Shaping an antibody Fv against a Flavobacterium lipocalin-like protein

Our starting design is an antibody Fv that sits with both variable domains, VH and VL, against a loop-rich surface of its target, a lipocalin-like domain-containing protein from Flavobacterium. Every structure and binding outcome here comes from computational prediction, not measurement.

Target sequence: MVLSLFTFANCKNNQDKILGGTWSIKEIRVNQKNFLPFLYVNTFGFHCEDKSAWFHASYFFESDKLANWEVVENNGIFDSIKIKSKIKIYNDSFKIKITKSTESEQLHLIMESKNVYISAYKIVDDY

Starting design: VH: EVQLVQSGAEVKKPGESLKISCKGSGYSLTDLHVSWVRQMPGKGLEWMGFIFPSSGKTNYAPSFQGQVTISADKSISTAYLQWSSLKASDTAMYYCARVSENYTPGGYASWGQGTLVTVSS VL: DIQMTQSPSSLSASVGDRVTITCRASQSIDTMVAWYQQKPGKAPKLLIYAADDLESGVPSRFSGSGSGTDFTLTISSLQPEDFATYYCQQLYSLPLTFGQGTKVEIK

Here is the predicted structure of the unmutated complex.
Amino acid sequence: MVLSLFTFANCKNNQDKILGGTWSIKEIRVNQKNFLPFLYVNTFGFHCEDKSAWFHASYFFESDKLANWEVVENNGIFDSIKIKSKIKIYNDSFKIKITKSTESEQLHLIMESKNVYISAYKIVDDY
Amino acid sequence: EVQLVQSGAEVKKPGESLKISCKGSGYSLTDLHVSWVRQMPGKGLEWMGFIFPSSGKTNYAPSFQGQVTISADKSISTAYLQWSSLKASDTAMYYCARVSENYTPGGYASWGQGTLVTVSS
Amino acid sequence: DIQMTQSPSSLSASVGDRVTITCRASQSIDTMVAWYQQKPGKAPKLLIYAADDLESGVPSRFSGSGSGTDFTLTISSLQPEDFATYYCQQLYSLPLTFGQGTKVEIK
């Protein structure tokens, strides 16, 4: 019996563990205008095992279930994420800030590029 | 900048079929939708529906659902509007239009020149 | 479906006049409004997007304002080339409806 062949798909490091999962969008601005009403579903996700990402459709673009992401280190600090997506608003490098509520223990992510601002809370962890 | 070039004017009789085209230039069709807009003689603009050319998925305004077919051929960057059986009330100018590449909620930044369809006995 | 009601349906004005056209949505649509100019025999031209953002190449005499349900297109000093019909459009929810249009005639 080879139980090690069924090792869990897991995140390789702490930053990937923190980002991996499903995020609920509370605020999204594109060029400083509220974009939330255009989204069919206000969630997105990162898979840490294969570094894939998924983004839901809007009225203006189709979903991307095959995007990719990587955390970028700058001077020993992981403060940005590069996303490759067919969806232009997500296909960018984002400065990130992650905080944890002491009251709810819910993770809060701020993602910000030149043209896009996203505020989201994690609702499902990724393993 | 995307240019949209539509097929030429059409003169048809009631009951005939018709397929008009809207060709994008400068790049292949993308994940952005392409819409059709009707303007009856002396009337305003009517949003008919759109297509995502990459998947072929469509959305129609309720008044046009089942009345026309919107389709696309992404290999030639072309969207289509089609009637199986034209009516005199289909006489109108038909425009294709495309949303801004910038993904702002910015409206239709690119328009075809229009295709006049005349349906009369 | 969101209804967009323009007012007035037509107007006549002189060169140099300030012209105001309004559009009212049947429900709140945030700032998800575009304004178009259409001249006879031509395709519509985008003037304003996101309620108040000026499209590239559009003269600065055009401006937009509003949020929620009430939106305004203003031409600060009407020019002879501004004779046209103007349309608002909501982009908040499908179907992406247009207003009925406002015809501006130059005396």

Numbering is sequential along each chain. Binder residues carry the label VH or VL, and unlabelled residues belong to the target.

The target's F60 is surrounded by VH H33, VH F52, VH V99 and VL L91, while neighbouring Y59 meets VH F52 and VL L94. VH S54 and VH S55 hydrogen-bond to E62. From the third heavy-chain loop, VH Y103 lies against F61, I87, K88 and I89, and VH P105 against F35 and F38. VL M32 covers the helical residues P37 and F38, and VL D52 forms a salt bridge with K33. Each step makes replacements in the best design so far, which we call the template.

Does VH D31N weaken binding?

Result: No, predicted binding looks unaffected. The aspartate, in the first heavy-chain loop, only grazes F60, F61, E62 and K86. Asparagine rests against E62 and shares a backbone hydrogen bond with it, but VH P105 loses touch with F38. The charge seems to matter little here, and the template stays.

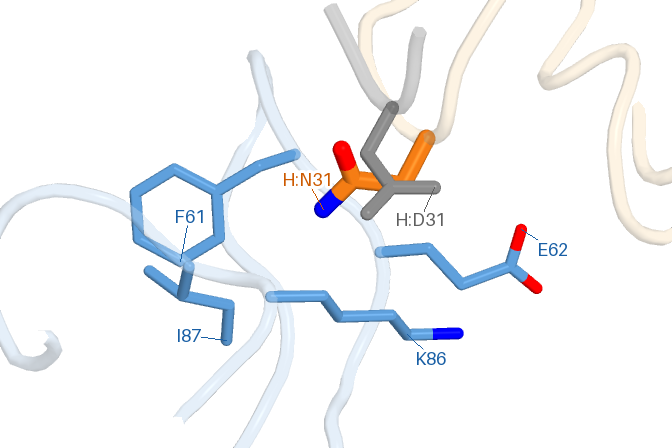
VH D31N beside F61, E62 and K86, with the old side chain in gray, the new one in orange and target residues in blue. The close-ups each come from a single predicted structure, whose polar contacts are dashed; the text follows the consensus of the predictions, so the two can differ.

What is the expected affinity change when VH F50H, VH Y103F and VL Y92F are made together?

Result: A large decrease. In the template, VH F50 skims Y40 and Y59, VH Y103 lies on the patch around I89, and VL Y92 touches P37. The step removes both tyrosine hydroxyls and puts a more polar ring near Y59. The variant cannot be placed reliably on the target, so we cannot assign blame, and none of the replacements is kept.

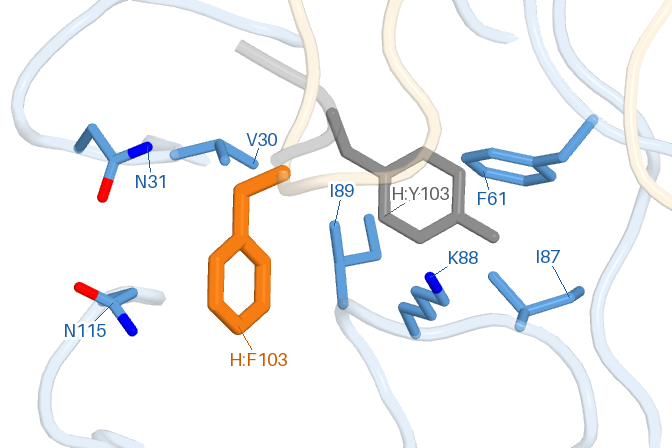
VH Y103F with target residues F61, I87, K88 and I89.

Is the VL Y92H variant a poorer binder than the template?

Result: No, it is predicted to be about equivalent. Histidine leans on P37 from the third light-chain loop just as tyrosine does, which suggests that either flat ring suits the proline. VH Y103 slips off F61 and I87 at no evident cost. We keep the tyrosine.

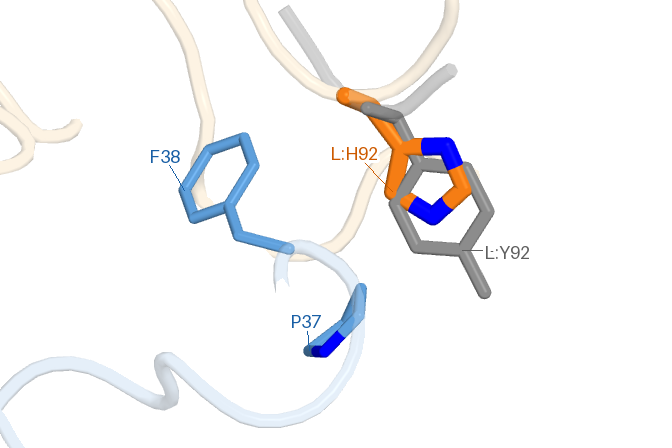
VL Y92H next to the target's P37 and F38.

Does VL L91F, one position earlier, weaken binding?

Result: Yes, the prediction is that it does. Leucine and phenylalanine both nestle against F38 and F60, so the contacts do not explain the loss. Perhaps a larger, rigid ring fits less comfortably among the target's own rings. Leucine stays.

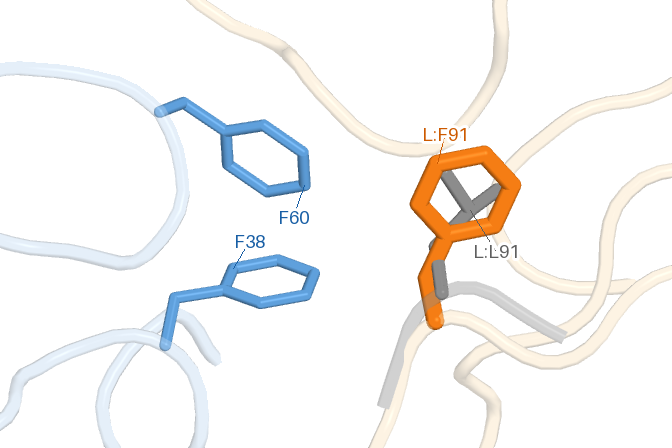
VL L91F with the target's F38 and F60.

What affinity change should we expect from VL L94W?

Result: A decrease. Leucine at this position in the same loop rests on Y59. Tryptophan keeps that contact and adds a hydrogen bond to Y40, yet fares worse, possibly because its bulk is hard to accommodate. An added hydrogen bond need not improve a design, and the template is unchanged.

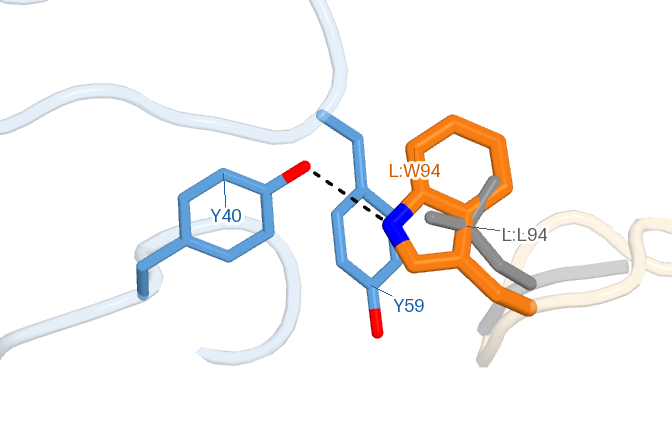
VL L94W beside the target's Y40 and Y59.

Is the VH T104Y variant a poorer binder than the template?

Result: No, it is predicted to be a better one. Threonine, in the third heavy-chain loop, hardly reaches V30 and N31. Tyrosine extends across V30, K33, F35 and F38 and hydrogen-bonds to the backbone of N34. It probably helps by covering a largely nonpolar patch with a ring that also offers a polar tip. Elsewhere, VH D31 and VH H33 gain backbone hydrogen bonds to E62 and F60 respectively, while VH S54 lets go of E62 and VH Y103 leaves F61 and I87. This variant becomes the template.

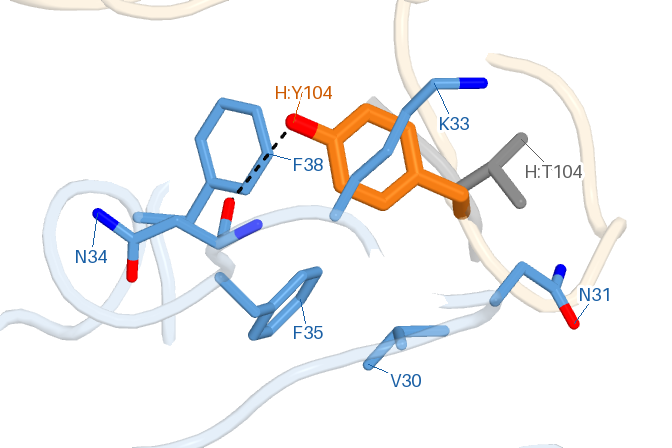
VH T104Y among target residues V30, K33, N34, F35 and F38.

Does VH H33S weaken binding?

Result: No, modelled binding is about the same. Like histidine, serine touches F60 and hydrogen-bonds to the backbones of Y59 and F60. The bond to F60 uses the binder's own backbone, which may help explain why the ring is dispensable. VL Y92 and VL L96 pick up contacts with Y59 without clear benefit, so histidine remains.

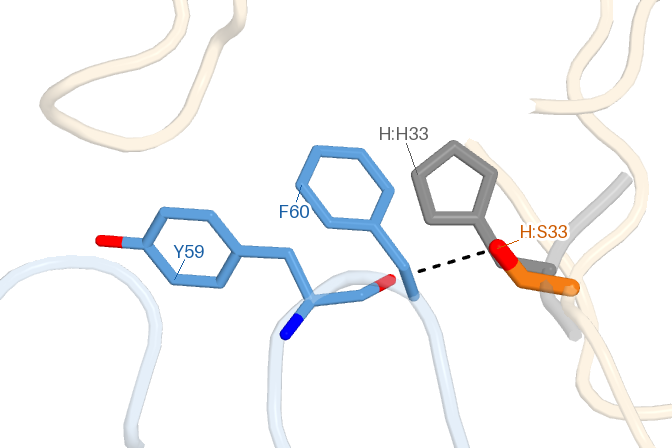
VH H33S with the target's Y59 and F60.

What is the expected affinity change for VH F52Y?

Result: A large decrease. Phenylalanine, in the second heavy-chain loop, lies along the stretch from Y59 to E62. Tyrosine makes new hydrogen bonds to Y40 and the backbones of S58 and Y59, but loses contact with F60. A plausible reading is that making room for the hydroxyl shifts the ring, and the new bonds do not repay the lost packing. Phenylalanine is retained.

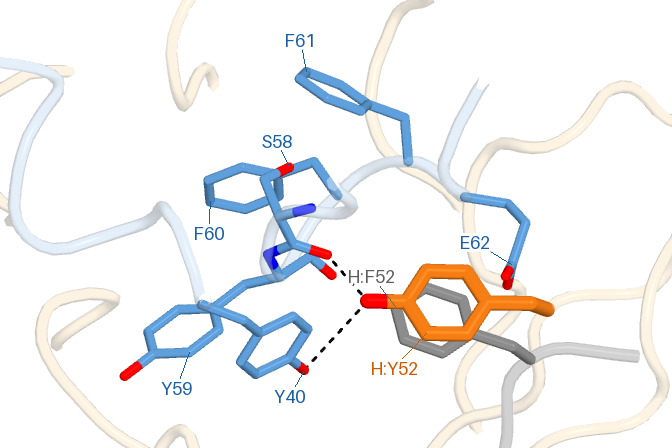
VH F52Y alongside the target's Y40 and the stretch from S58 to E62.

Is a variant combining VH D31N, VH Y103I and VL L91M a poorer binder than the template?

Result: No, it is computed to bind better. VH N31 trades the aspartate's salt bridge with K86 for a hydrogen bond to that residue's backbone. VH I103 keeps the tyrosine's contacts with I89 and N115 and touches V30 in place of K88, a reasonable match of aliphatic side chains. VL M91 sits on F60 as leucine does. VH S54 also regains E62, while VH F52 leaves Y59. VH D31N alone is neutral in the starting design, but that cannot tell us which replacement helps here. All three enter the template.

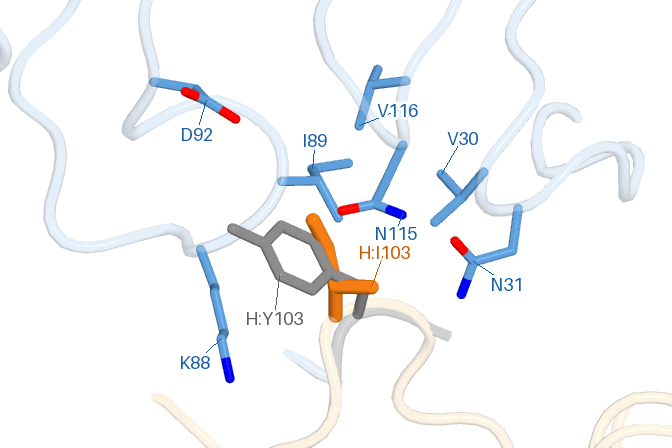
VH Y103I with target residues V30, K88, I89 and N115.

Does VH P105V weaken binding?

Result: Yes, and the predicted loss is large. Proline spans F35 and F60, whereas valine reaches only F35. Its neighbours rearrange too: VH I103 loses V30 and N115, and VH Y104 moves from F35 to I89 and N115. Proline restricts the backbone, so it may hold this loop in a shape that fits the target. It stays.

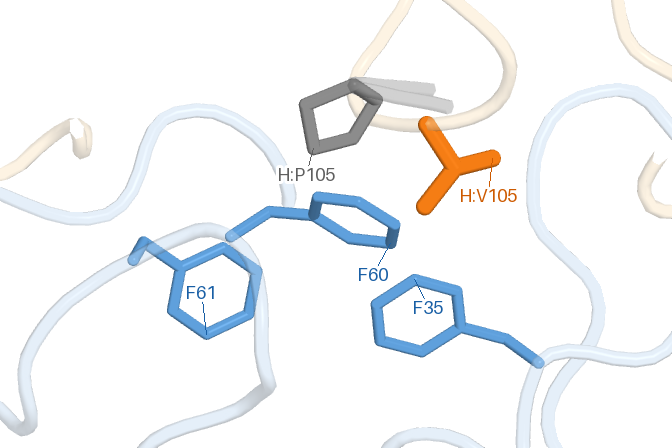
VH P105V near the target's F35, F60 and F61.

What affinity change do we expect from VL D53G?

Result: None to speak of. In the template, this aspartate of the second light-chain loop forms a salt bridge with K33, and glycine makes no lasting contact. The bridge may be expendable because the adjacent VL D52 can pair with the same lysine. The template keeps its aspartate.

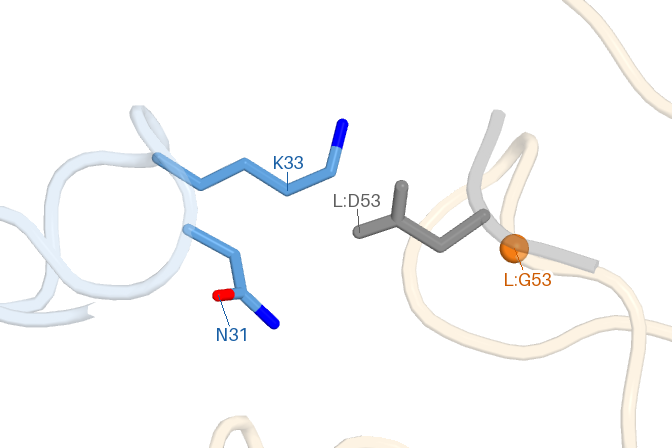
VL D53G beside the target's N31 and K33.

Do VH N31A, VL D30K and VL L94I together make a poorer binder than the template?

Result: Yes, a far poorer one by prediction. Beforehand, VH N31 hydrogen-bonds to the backbones of E62 and K86, VL D30 hydrogen-bonds to N34, and VL L94 touches Y59. Afterwards there is no trustworthy arrangement to inspect. Reversing a charge near the loop bearing K33 could be unfavorable, but no replacement is isolated here. All are dropped.

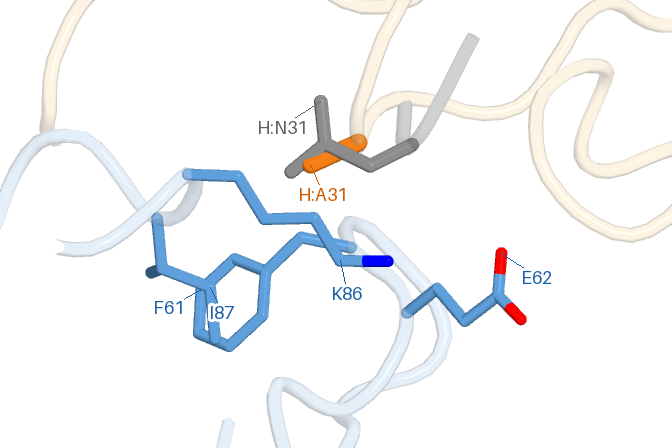
VH N31A with target residues F61, E62, K86 and I87.

Does the combination of VH P105Y, VH G106R and VL S93H weaken binding?

Result: Yes, predicted binding falls sharply. VH P105 contacts F35 and F60 in the template, while VH G106 has no stable partner on the target and VL S93 just brushes Y59. The variant's position on the target is uncertain. Bulky residues in place of proline and glycine might distort the loop, in keeping with VH P105V, though we cannot separate the effects. The template stands.

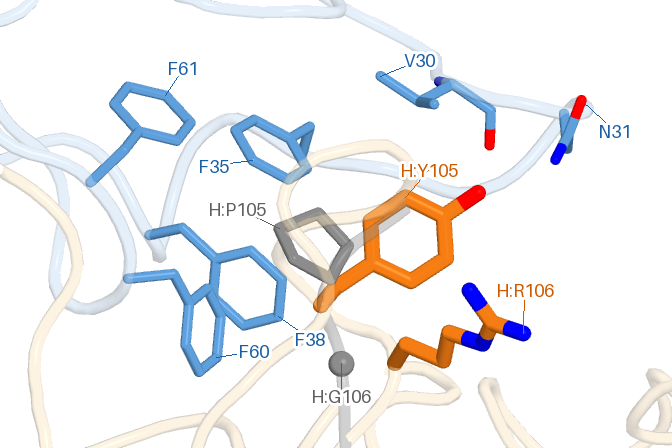
VH P105Y and VH G106R, laid onto the earlier design's pose, near the target's F35, F38 and F60.

What is the expected affinity change for VL L96F?

Result: A large increase. Leucine, in the third light-chain loop, makes no sustained contact with the target. Phenylalanine reaches both Y59 and F60, probably filling spare space beside these aromatic side chains. Around it, VL M32 gains F60 and loses P37, VL Y92 takes up F38 as VH Y104 releases it, and VL D30 loses its bond to N34. Compare VL L91F, where the same exchange reaches no new partner and does harm. VL F96 joins the template.

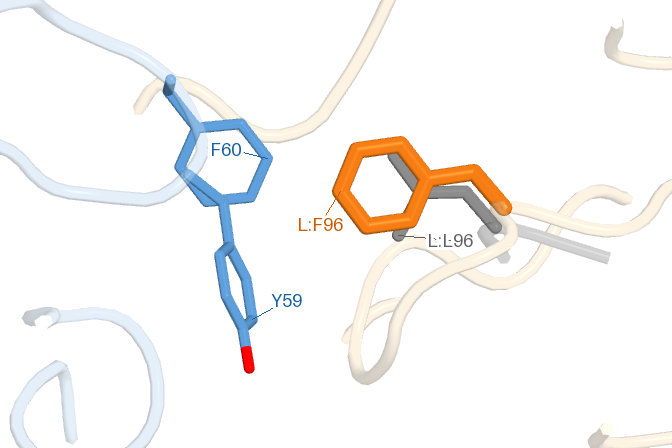
VL L96F with the target's Y59 and F60.

Is the VH N31D variant, which restores the original residue, a poorer binder than the template?

Result: No, it is predicted to be about equivalent. Both residues share a backbone hydrogen bond with E62 and rest against K86. Once again the choice between amide and acid seems unimportant, and asparagine stays.

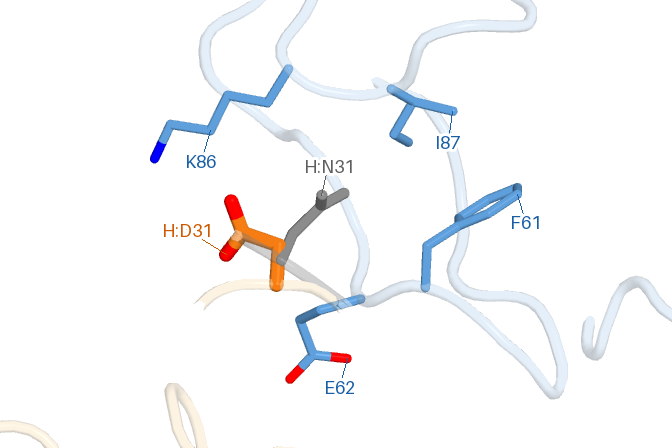
VH N31D beside the target's F61, E62 and K86.

The best design overall carries VH D31N, VH Y103I, VH T104Y, VL L91M and VL L96F. It is predicted to bind far better than the start, with a confidently modelled interface.

Final design: VH: EVQLVQSGAEVKKPGESLKISCKGSGYSLTNLHVSWVRQMPGKGLEWMGFIFPSSGKTNYAPSFQGQVTISADKSISTAYLQWSSLKASDTAMYYCARVSENIYPGGYASWGQGTLVTVSS VL: DIQMTQSPSSLSASVGDRVTITCRASQSIDTMVAWYQQKPGKAPKLLIYAADDLESGVPSRFSGSGSGTDFTLTISSLQPEDFATYYCQQMYSLPFTFGQGTKVEIK

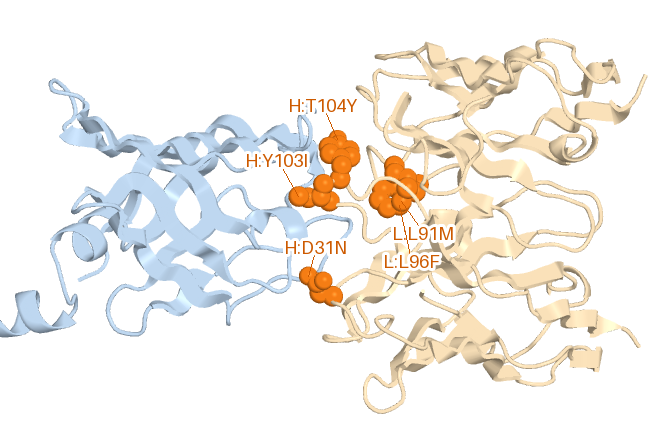
The whole final complex, with the target in pale blue, the binder in pale orange and side chains that differ from the start as orange spheres.

What, then, does this target want from a binder? The predictions favor close nonpolar packing around Y59 and F60, with phenylalanine at VH 52 and VL 96, leucine at VL 94, and methionine or leucine at VL 91. They favor tyrosine at VH 104 over the patch of V30, K33 and F35, supported by proline at VH 105. Isoleucine at VH 103 fits beside I89, although it succeeds only as part of a combination and is untested alone.

Around this core, the modelled polar contacts allow more freedom. Backbone hydrogen bonds to E62 and F60 survive with asparagine or aspartate at VH 31 and histidine or serine at VH 33. Acidic residues pair with K33, but VL D53 can be spared while VL D52 remains. The predictions argue against a hydroxyl on VH F52, against removing VH P105, and against large rings at VL 91 or VL 94. In these steps, a new aromatic ring pays off where the old side chain falls short of the target, and costs where it already fits.